Scientist: A loop lysine on the target, a reactive intermediate/imine deaminase from Bacillota, sits among acidic side chains from our nanobody's CDR3. Residues are numbered sequentially along each chain, without an antibody scheme.

Target sequence: MSLKVLNTEKAPGAIGPYSQGIQAGNLIFTSGQLPLNPTTGELTSDIRSATKQSLENVKNILESAGSSMDKIVKTLIFLKDMNDFAEMNEVYGSYFPTNPPARSAVQVARLPKDAIIEIEAIALV

Starting nanobody: QVQLQESGGGLVQAGGSLRLSCAASGSGLIFVKMGWYRQAPGKEREFVATILLDGKPSYADSVKGRFTISRDNAKNTVYLQMNSLKPEDTAVYYCAVWVPDSEEPDYADIYWGQGTQVTVSS

A model of the two together, with the target as the first chain:
Amino acid sequence: MSLKVLNTEKAPGAIGPYSQGIQAGNLIFTSGQLPLNPTTGELTSDIRSATKQSLENVKNILESAGSSMDKIVKTLIFLKDMNDFAEMNEVYGSYFPTNPPARSAVQVARLPKDAIIEIEAIALV
Amino acid sequence: QVQLQESGGGLVQAGGSLRLSCAASGSGLIFVKMGWYRQAPGKEREFVATILLDGKPSYADSVKGRFTISRDNAKNTVYLQMNSLKPEDTAVYYCAVWVPDSEEPDYADIYWGQGTQVTVSS
Repeated sequence: MSLKVLNTEKAPGAIGPYSQGIQAGNLIFTSGQLPLNPTTGELTSDIRSATKQSLENVKNILESAGSSMDKIVKTLIFLKDMNDFAEMNEVYGSYFPTNPPARSAVQVARLPKDAIIEIEAIALV
Repeated sequence: QVQLQESGGGLVQAGGSLRLSCAASGSGLIFVKMGWYRQAPGKEREFVATILLDGKPSYADSVKGRFTISRDNAKNTVYLQMNSLKPEDTAVYYCAVWVPDSEEPDYADIYWGQGTQVTVSS
């Protein structure tokens, strides 16, 4: 099994002790993606825009490895407030029109940067 | 507070060269990444080049082989040497620096310069 570290300027850079993503054989694992805009550094606080930004960051990491959103097999969604679930779910659903991946969604006490959402994914290459 | 001083822009003929410079200051800060983005009128700001603290550069495909990024860590200054300039390189060039958040240093705040105009005429 080969390991490949993924790094793209189209997603927020990893400056701590972690990788944006790792390819292990046929699987890609992304780090958890806060709704940070990789160009401006802005952290989005509206749940619809934040869900979109986090998923776009996941998408860009996957595409840097030649993968795509339709190859995701598992997502994990961390929410600051479960009351945001319905609005999050509408945006999230638009990214997976057929055969959506396995998913867990949970409410957490606090996310880094006081973000309202964080999303990670596992995908096939 | 982060302050950025950009210089080196201007008007140049196609095929020419310019060197952009950006000096960053801030008491006790570490600039883990520095770089340049650009924005042409009516377009979104786009990545040009970045360089890590250890000197590892990254470039947009559109500038590879023509632009060279470097940094002087003693002066906290980043440079962009732009050779073989083309009219499509015309844009406002923005210096960017990444500073680890004081509370959550795995995440960086991004600070931007005021921008310097680069105009490439044919």

Colleague: That lysine is the target's K113. Nearby, the target's E9 meets CDR1, CDR2 and the framework. Every structure and outcome here is computed, and none is backed by experiment. Each trial is compared with the template, the best design so far.

Scientist: The first trial is D101M. In CDR3, D101 forms a salt bridge with the target's K113. What happens?

Colleague: Predicted binding is weaker, and the complex cannot be placed reliably. Methionine has no charge to offer the lysine, which probably explains it. The template stays.

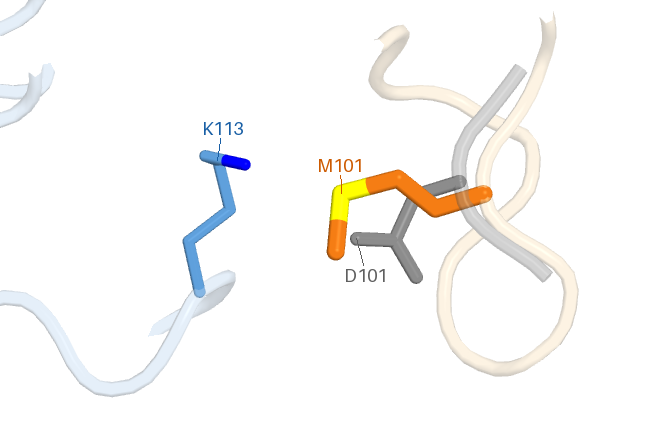
D101M beside the target's K113, with the old side chain gray, the new one orange and target residues blue. The close-ups each come from a single predicted structure, whose polar contacts are dashed; only those that persist from model to model count as bonds in the text.

Scientist: What about Y107Q? This CDR3 tyrosine rests against the target's L34, P112 and K113.

Colleague: It is predicted to be deleterious. Glutamine keeps P112 and K113 but loses L34. The binder's W112 gains contact with the target's T40, while D101 loses its salt bridge. The ring may be needed to cover the nonpolar patch and steady the loop.

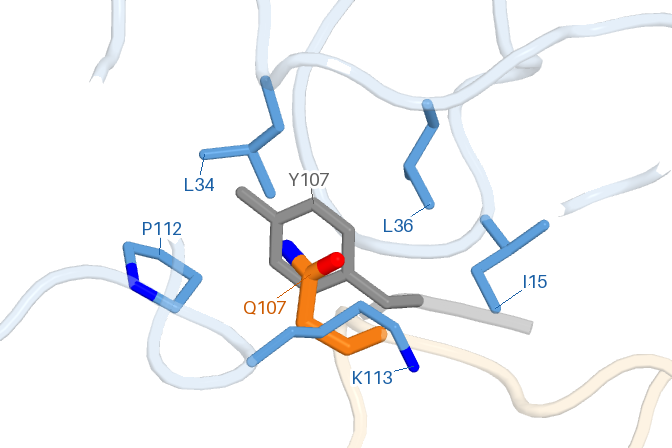
Y107Q with the target's L34, P112 and K113.

Scientist: Take Y107F/D109G/I110E, all in CDR3. Besides the tyrosine, it changes D109, which pairs with the target's K113, and I110, which lies against its G41.

Colleague: Predicted binding is much weaker, with no dependable arrangement of the chains. Removing an acid that serves K113 is a plausible cause, but the mutations cannot be judged separately.

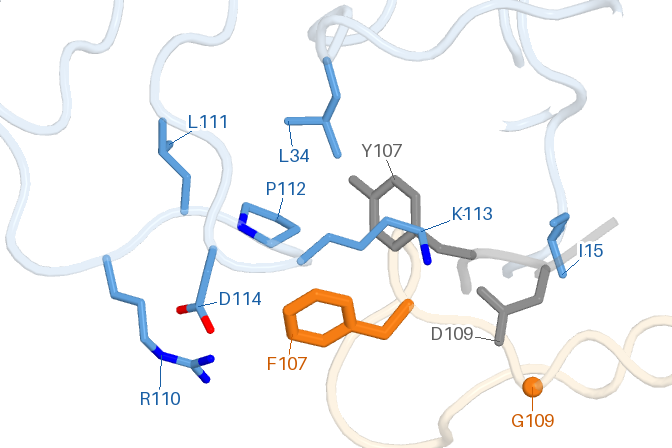
Y107F and D109G near the target's L34, P112 and K113.

Scientist: And S58L/D106L/A108E? S58 in CDR2 grazes the target's E9. In CDR3, D106 sits against its G16 and A108 brushes its I15.

Colleague: The set is predicted to weaken binding greatly, and the pose is uncertain. Each replacement is larger, so crowding is possible, though no contacts confirm it.

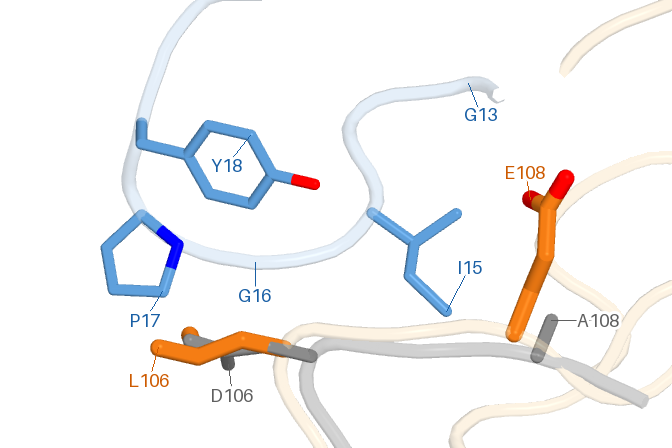
D106L and A108E by the target's I15, G16 and P17.

Scientist: Next is K33R/A108M/D109T. K33 in CDR1 makes a salt bridge with the target's E9, while A108 and D109 meet its I15 and K113.

Colleague: That is predicted to be strongly deleterious. No reliable complex emerges. Altering charge pairs at both E9 and K113 may be too much at once.

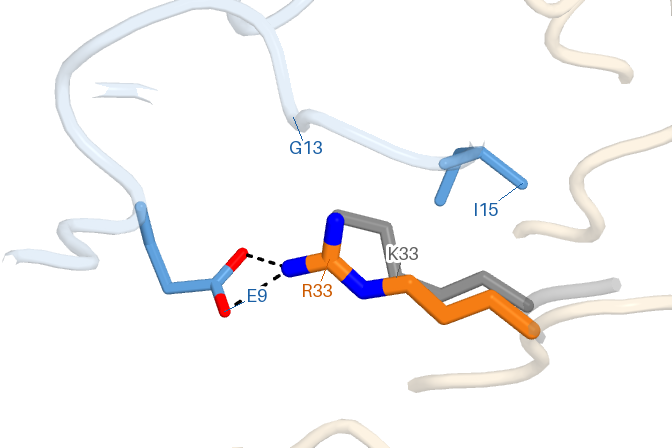
K33R with the target's E9, G13 and I15.

Scientist: How about K33R/D106T/Y107D, changing the residues against the target's E9, G16 and L34 patch?

Colleague: Predicted binding is far weaker, again without a trustworthy pose. Aspartate seems a poor substitute for a ring on leucine and proline, but its share of the loss is unknown.

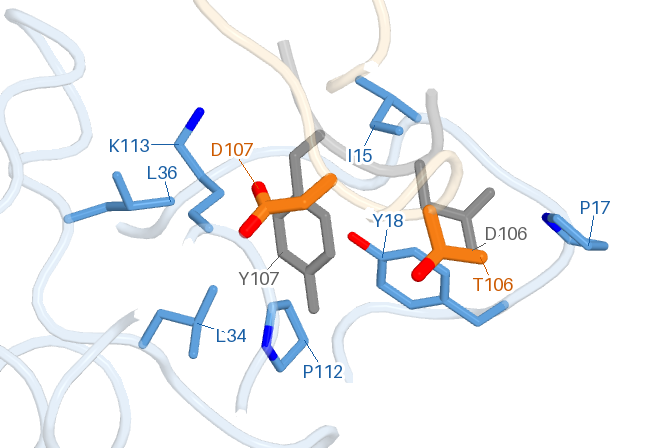
Y107D and D106T near the target's P17, L34, P112 and K113.

Scientist: Then V32I/K33N/E104Y. V32 in CDR1 skims the target's I15, and K33 pairs with its E9. E104 in CDR3 contacts its P112 and K113, hydrogen bonding to the K113 backbone.

Colleague: Together they are predicted to weaken binding sharply, leaving the binder's placement unclear. Charges disappear from both CDR1 and CDR3, and either loss could matter.

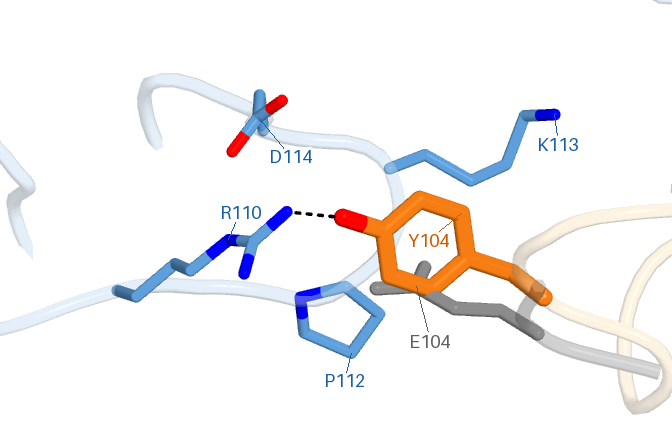
E104Y with the target's R110, P112, K113 and D114.

Scientist: What does K33R do alone, given the lysine's salt bridge to the target's E9?

Colleague: It is predicted to be deleterious. Arginine still bridges to E9, so the contacts don't explain the drop. Perhaps its broader tip fits less well where the binder's F47 and T50 also meet that glutamate.

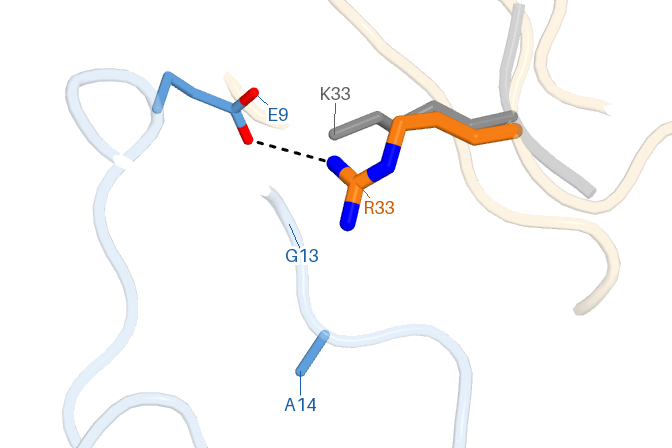
K33R beside the target's E9, G13 and A14.

Scientist: Consider K33Y/D106L/I110H, at the contacts with the target's E9, G16 and G41.

Colleague: Predicted binding is much weaker, and the pose is unresolved. Tyrosine cannot form a salt bridge with E9, although the other mutations may contribute. The template is still the starting design.

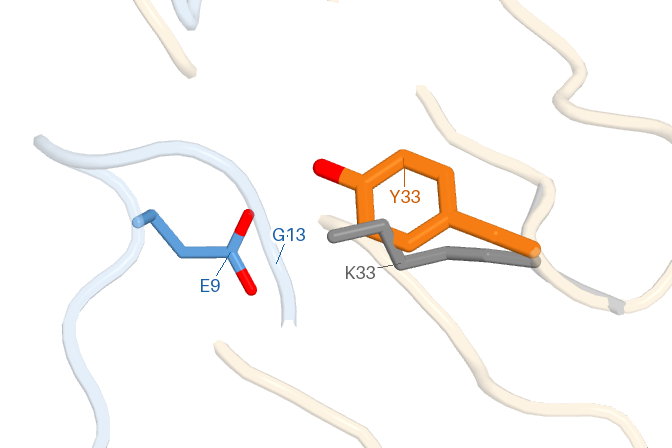
K33Y near the target's E9 and G13, with the variant laid onto the earlier design's pose.

Scientist: What about D106P alone, where the aspartate lies against the target's G16?

Colleague: It is predicted to be strongly deleterious, with no convincing complex. Proline restricts the backbone and removes its amide hydrogen, so it may distort the stretch of CDR3 that carries Y107 and D109.

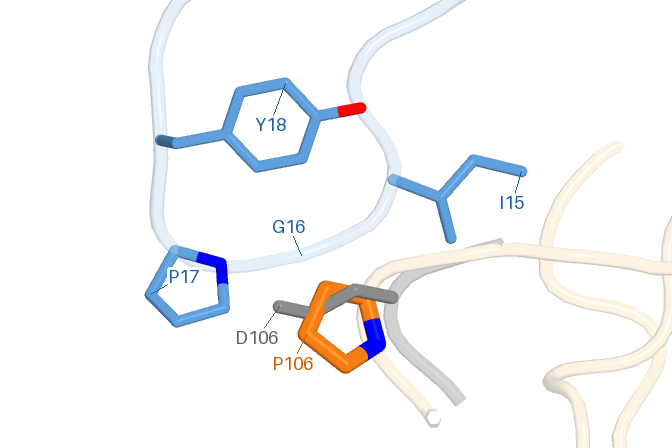
D106P by the target's I15, G16, P17 and Y18.

Scientist: Now L52Y. This CDR2 leucine has no consistent contact with the target.

Colleague: Predicted binding is stronger, and L52Y enters the template. Tyrosine lightly touches the target's N7, E9, G13, A14 and I15. The longer, flat side chain probably covers surface that leucine cannot reach.

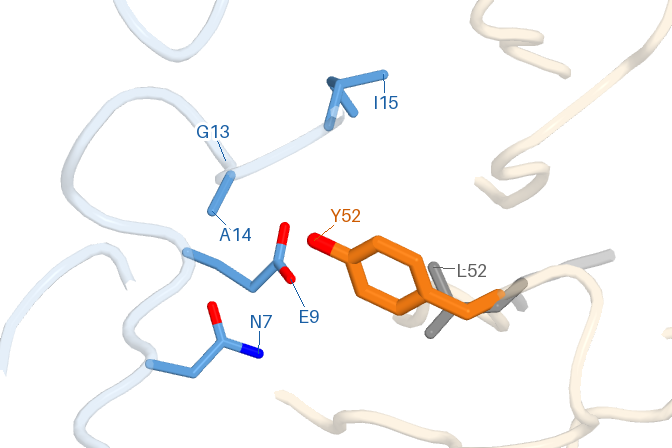
L52Y with the target's N7, E9, G13, A14 and I15.

Scientist: Next, V32Q/E104D/I110Q. In this template V32 rests on the target's I15 and I110 on its G41. E104 bridges to the target's R110 while keeping its P112 and K113 contacts.

Colleague: The combination is predicted to be beneficial, and all of it carries forward. Q32 and D104 retain their predecessors' contacts. The binder's Q110 stays against G41 and adds hydrogen bonds to the backbone of the target's T39 and G41.

Elsewhere, the binder's E103 pairs with the target's R110 but comes close to its like-charged D114. The backbone of D106 bonds to the target's Y18, and Y107 loses a contact with the target's L36. An amide suits exposed backbone better than isoleucine does, which may explain the gain, but no trial isolates it.

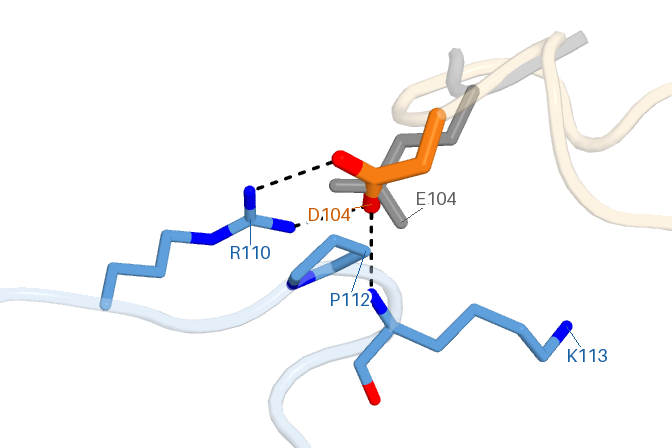
E104D with the target's R110, P112 and K113.

Scientist: What about E103R? That CDR3 glutamate is attracted by the target's R110 and repelled by its D114.

Colleague: It is predicted to strengthen binding and joins the template. Arginine forms a salt bridge with D114 and lies against R110 despite their shared charge, while D106 loses its bond to Y18. Arginines can stack, and the binder's D104 already pairs with R110, so satisfying D114 may be the better use of this position.

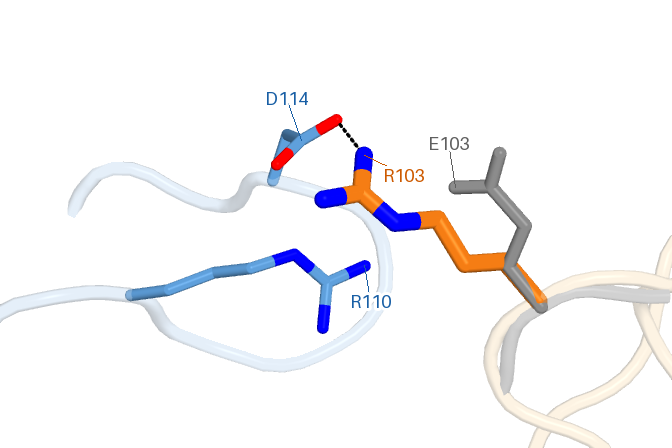
E103R between the target's R110 and D114.

Scientist: Then D104Y. The aspartate bridges to the target's R110, touches its P112 and hydrogen bonds to its K113 backbone.

Colleague: Predicted binding is far weaker. Tyrosine contacts P112 and K113 and hydrogen bonds to the target's D114, but the salt bridge and backbone bond vanish. The binder's R103 also stops resting on R110, and A108 loses a backbone hydrogen bond to K113. The acid probably holds this network together.

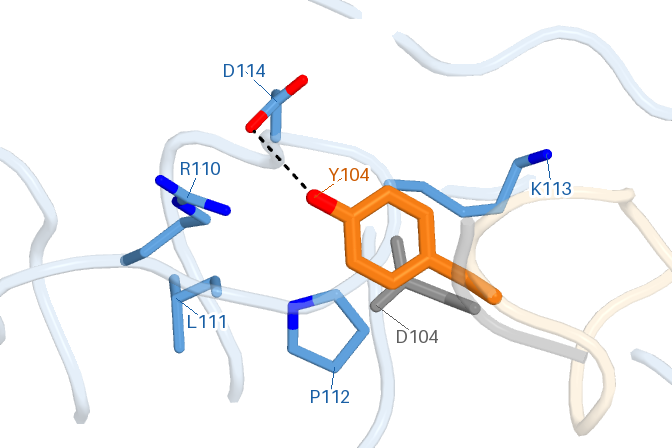
D104Y with the target's R110, P112, K113 and D114.

Scientist: And D104G, at those same contacts with the target's R110, P112 and K113?

Colleague: It is predicted to weaken binding greatly, and the pose becomes unreliable. Since both a large replacement and a tiny one fare poorly, the missing carboxylate is a likelier cause than bulk.

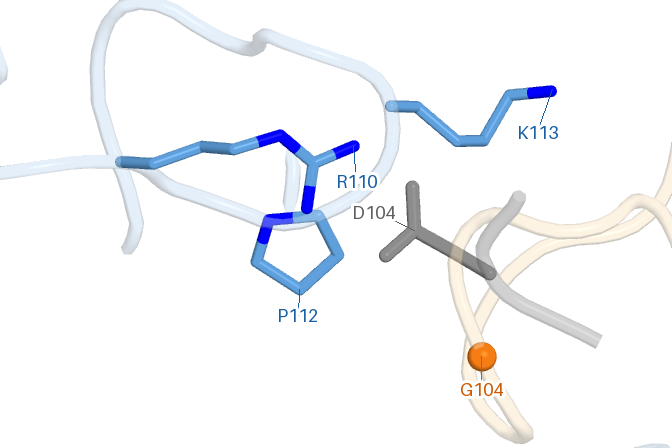
D104G near the target's R110, P112 and K113, with the variant laid onto the earlier design's pose.

Scientist: How does Y107T fare? The tyrosine still covers the target's L34, P112 and K113.

Colleague: It is predicted to be deleterious. Threonine reaches only K113. D106 regains its backbone bond to the target's Y18, but the binder's Q110 no longer rests against G41. As with glutamine, a smaller polar side chain seems unable to span the patch.

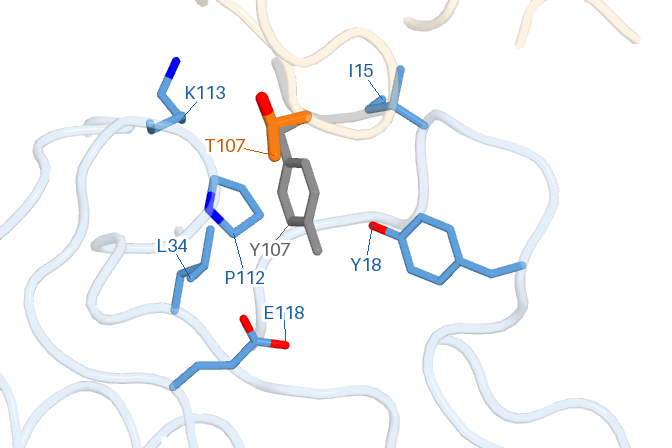
Y107T with the target's L34, P112 and K113.

Scientist: What about Y52S? In CDR2, the tyrosine just brushes the target's N7, G13, A14 and I15.

Colleague: Predicted binding is much weaker. Serine makes no lasting contact, and the binder's T50 loses its close fit against the target's E9. Such light contacts hardly explain so large a drop, though the ring may also support its neighbors around E9.

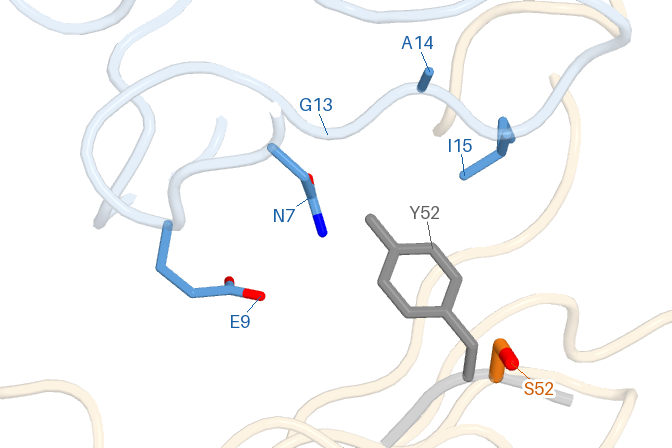
Y52S with the target's N7, E9, G13, A14 and I15.

Scientist: Which design is best overall?

Colleague: The one carrying V32Q/L52Y/E103R/E104D/I110Q. Its predicted binding is far stronger than at the start, although the modelled interface is only moderately confident.

Final nanobody: QVQLQESGGGLVQAGGSLRLSCAASGSGLIFQKMGWYRQAPGKEREFVATIYLDGKPSYADSVKGRFTISRDNAKNTVYLQMNSLKPEDTAVYYCAVWVPDSRDPDYADQYWGQGTQVTVSS

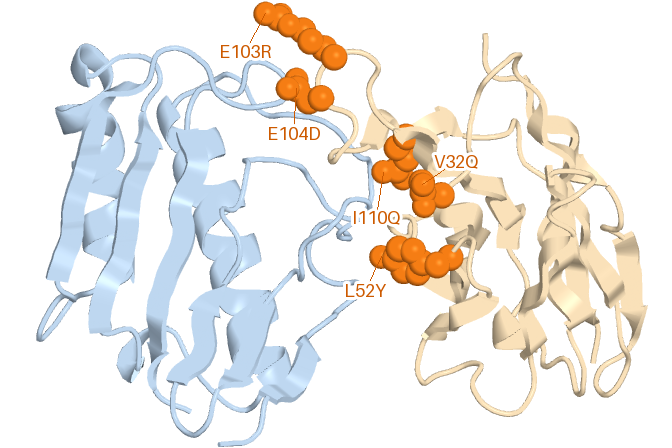
The final complex, with the target pale blue, the binder pale orange and side chains that differ from the start as orange spheres.

Scientist: So what does this target want from a binder?

Colleague: The predictions favor matched charges. The target's K113 pairs with the binder's D101 and D109, its R110 with an acid at 104, and its D114 with arginine at 103. At the target's E9, lysine at binder position 33 does better than arginine, with F47, T50 and S58 alongside.

They also favor tyrosine at binder position 107, over the target's L34 and P112, and at 52, beside its G13 to I15 loop. Glutamine at 110 suits the backbone of the target's T39 and G41, though it appears only together with Q32 and D104.

They argue against removing the acids at 101 and 104, swapping either tyrosine for a smaller polar residue, or putting proline at 106.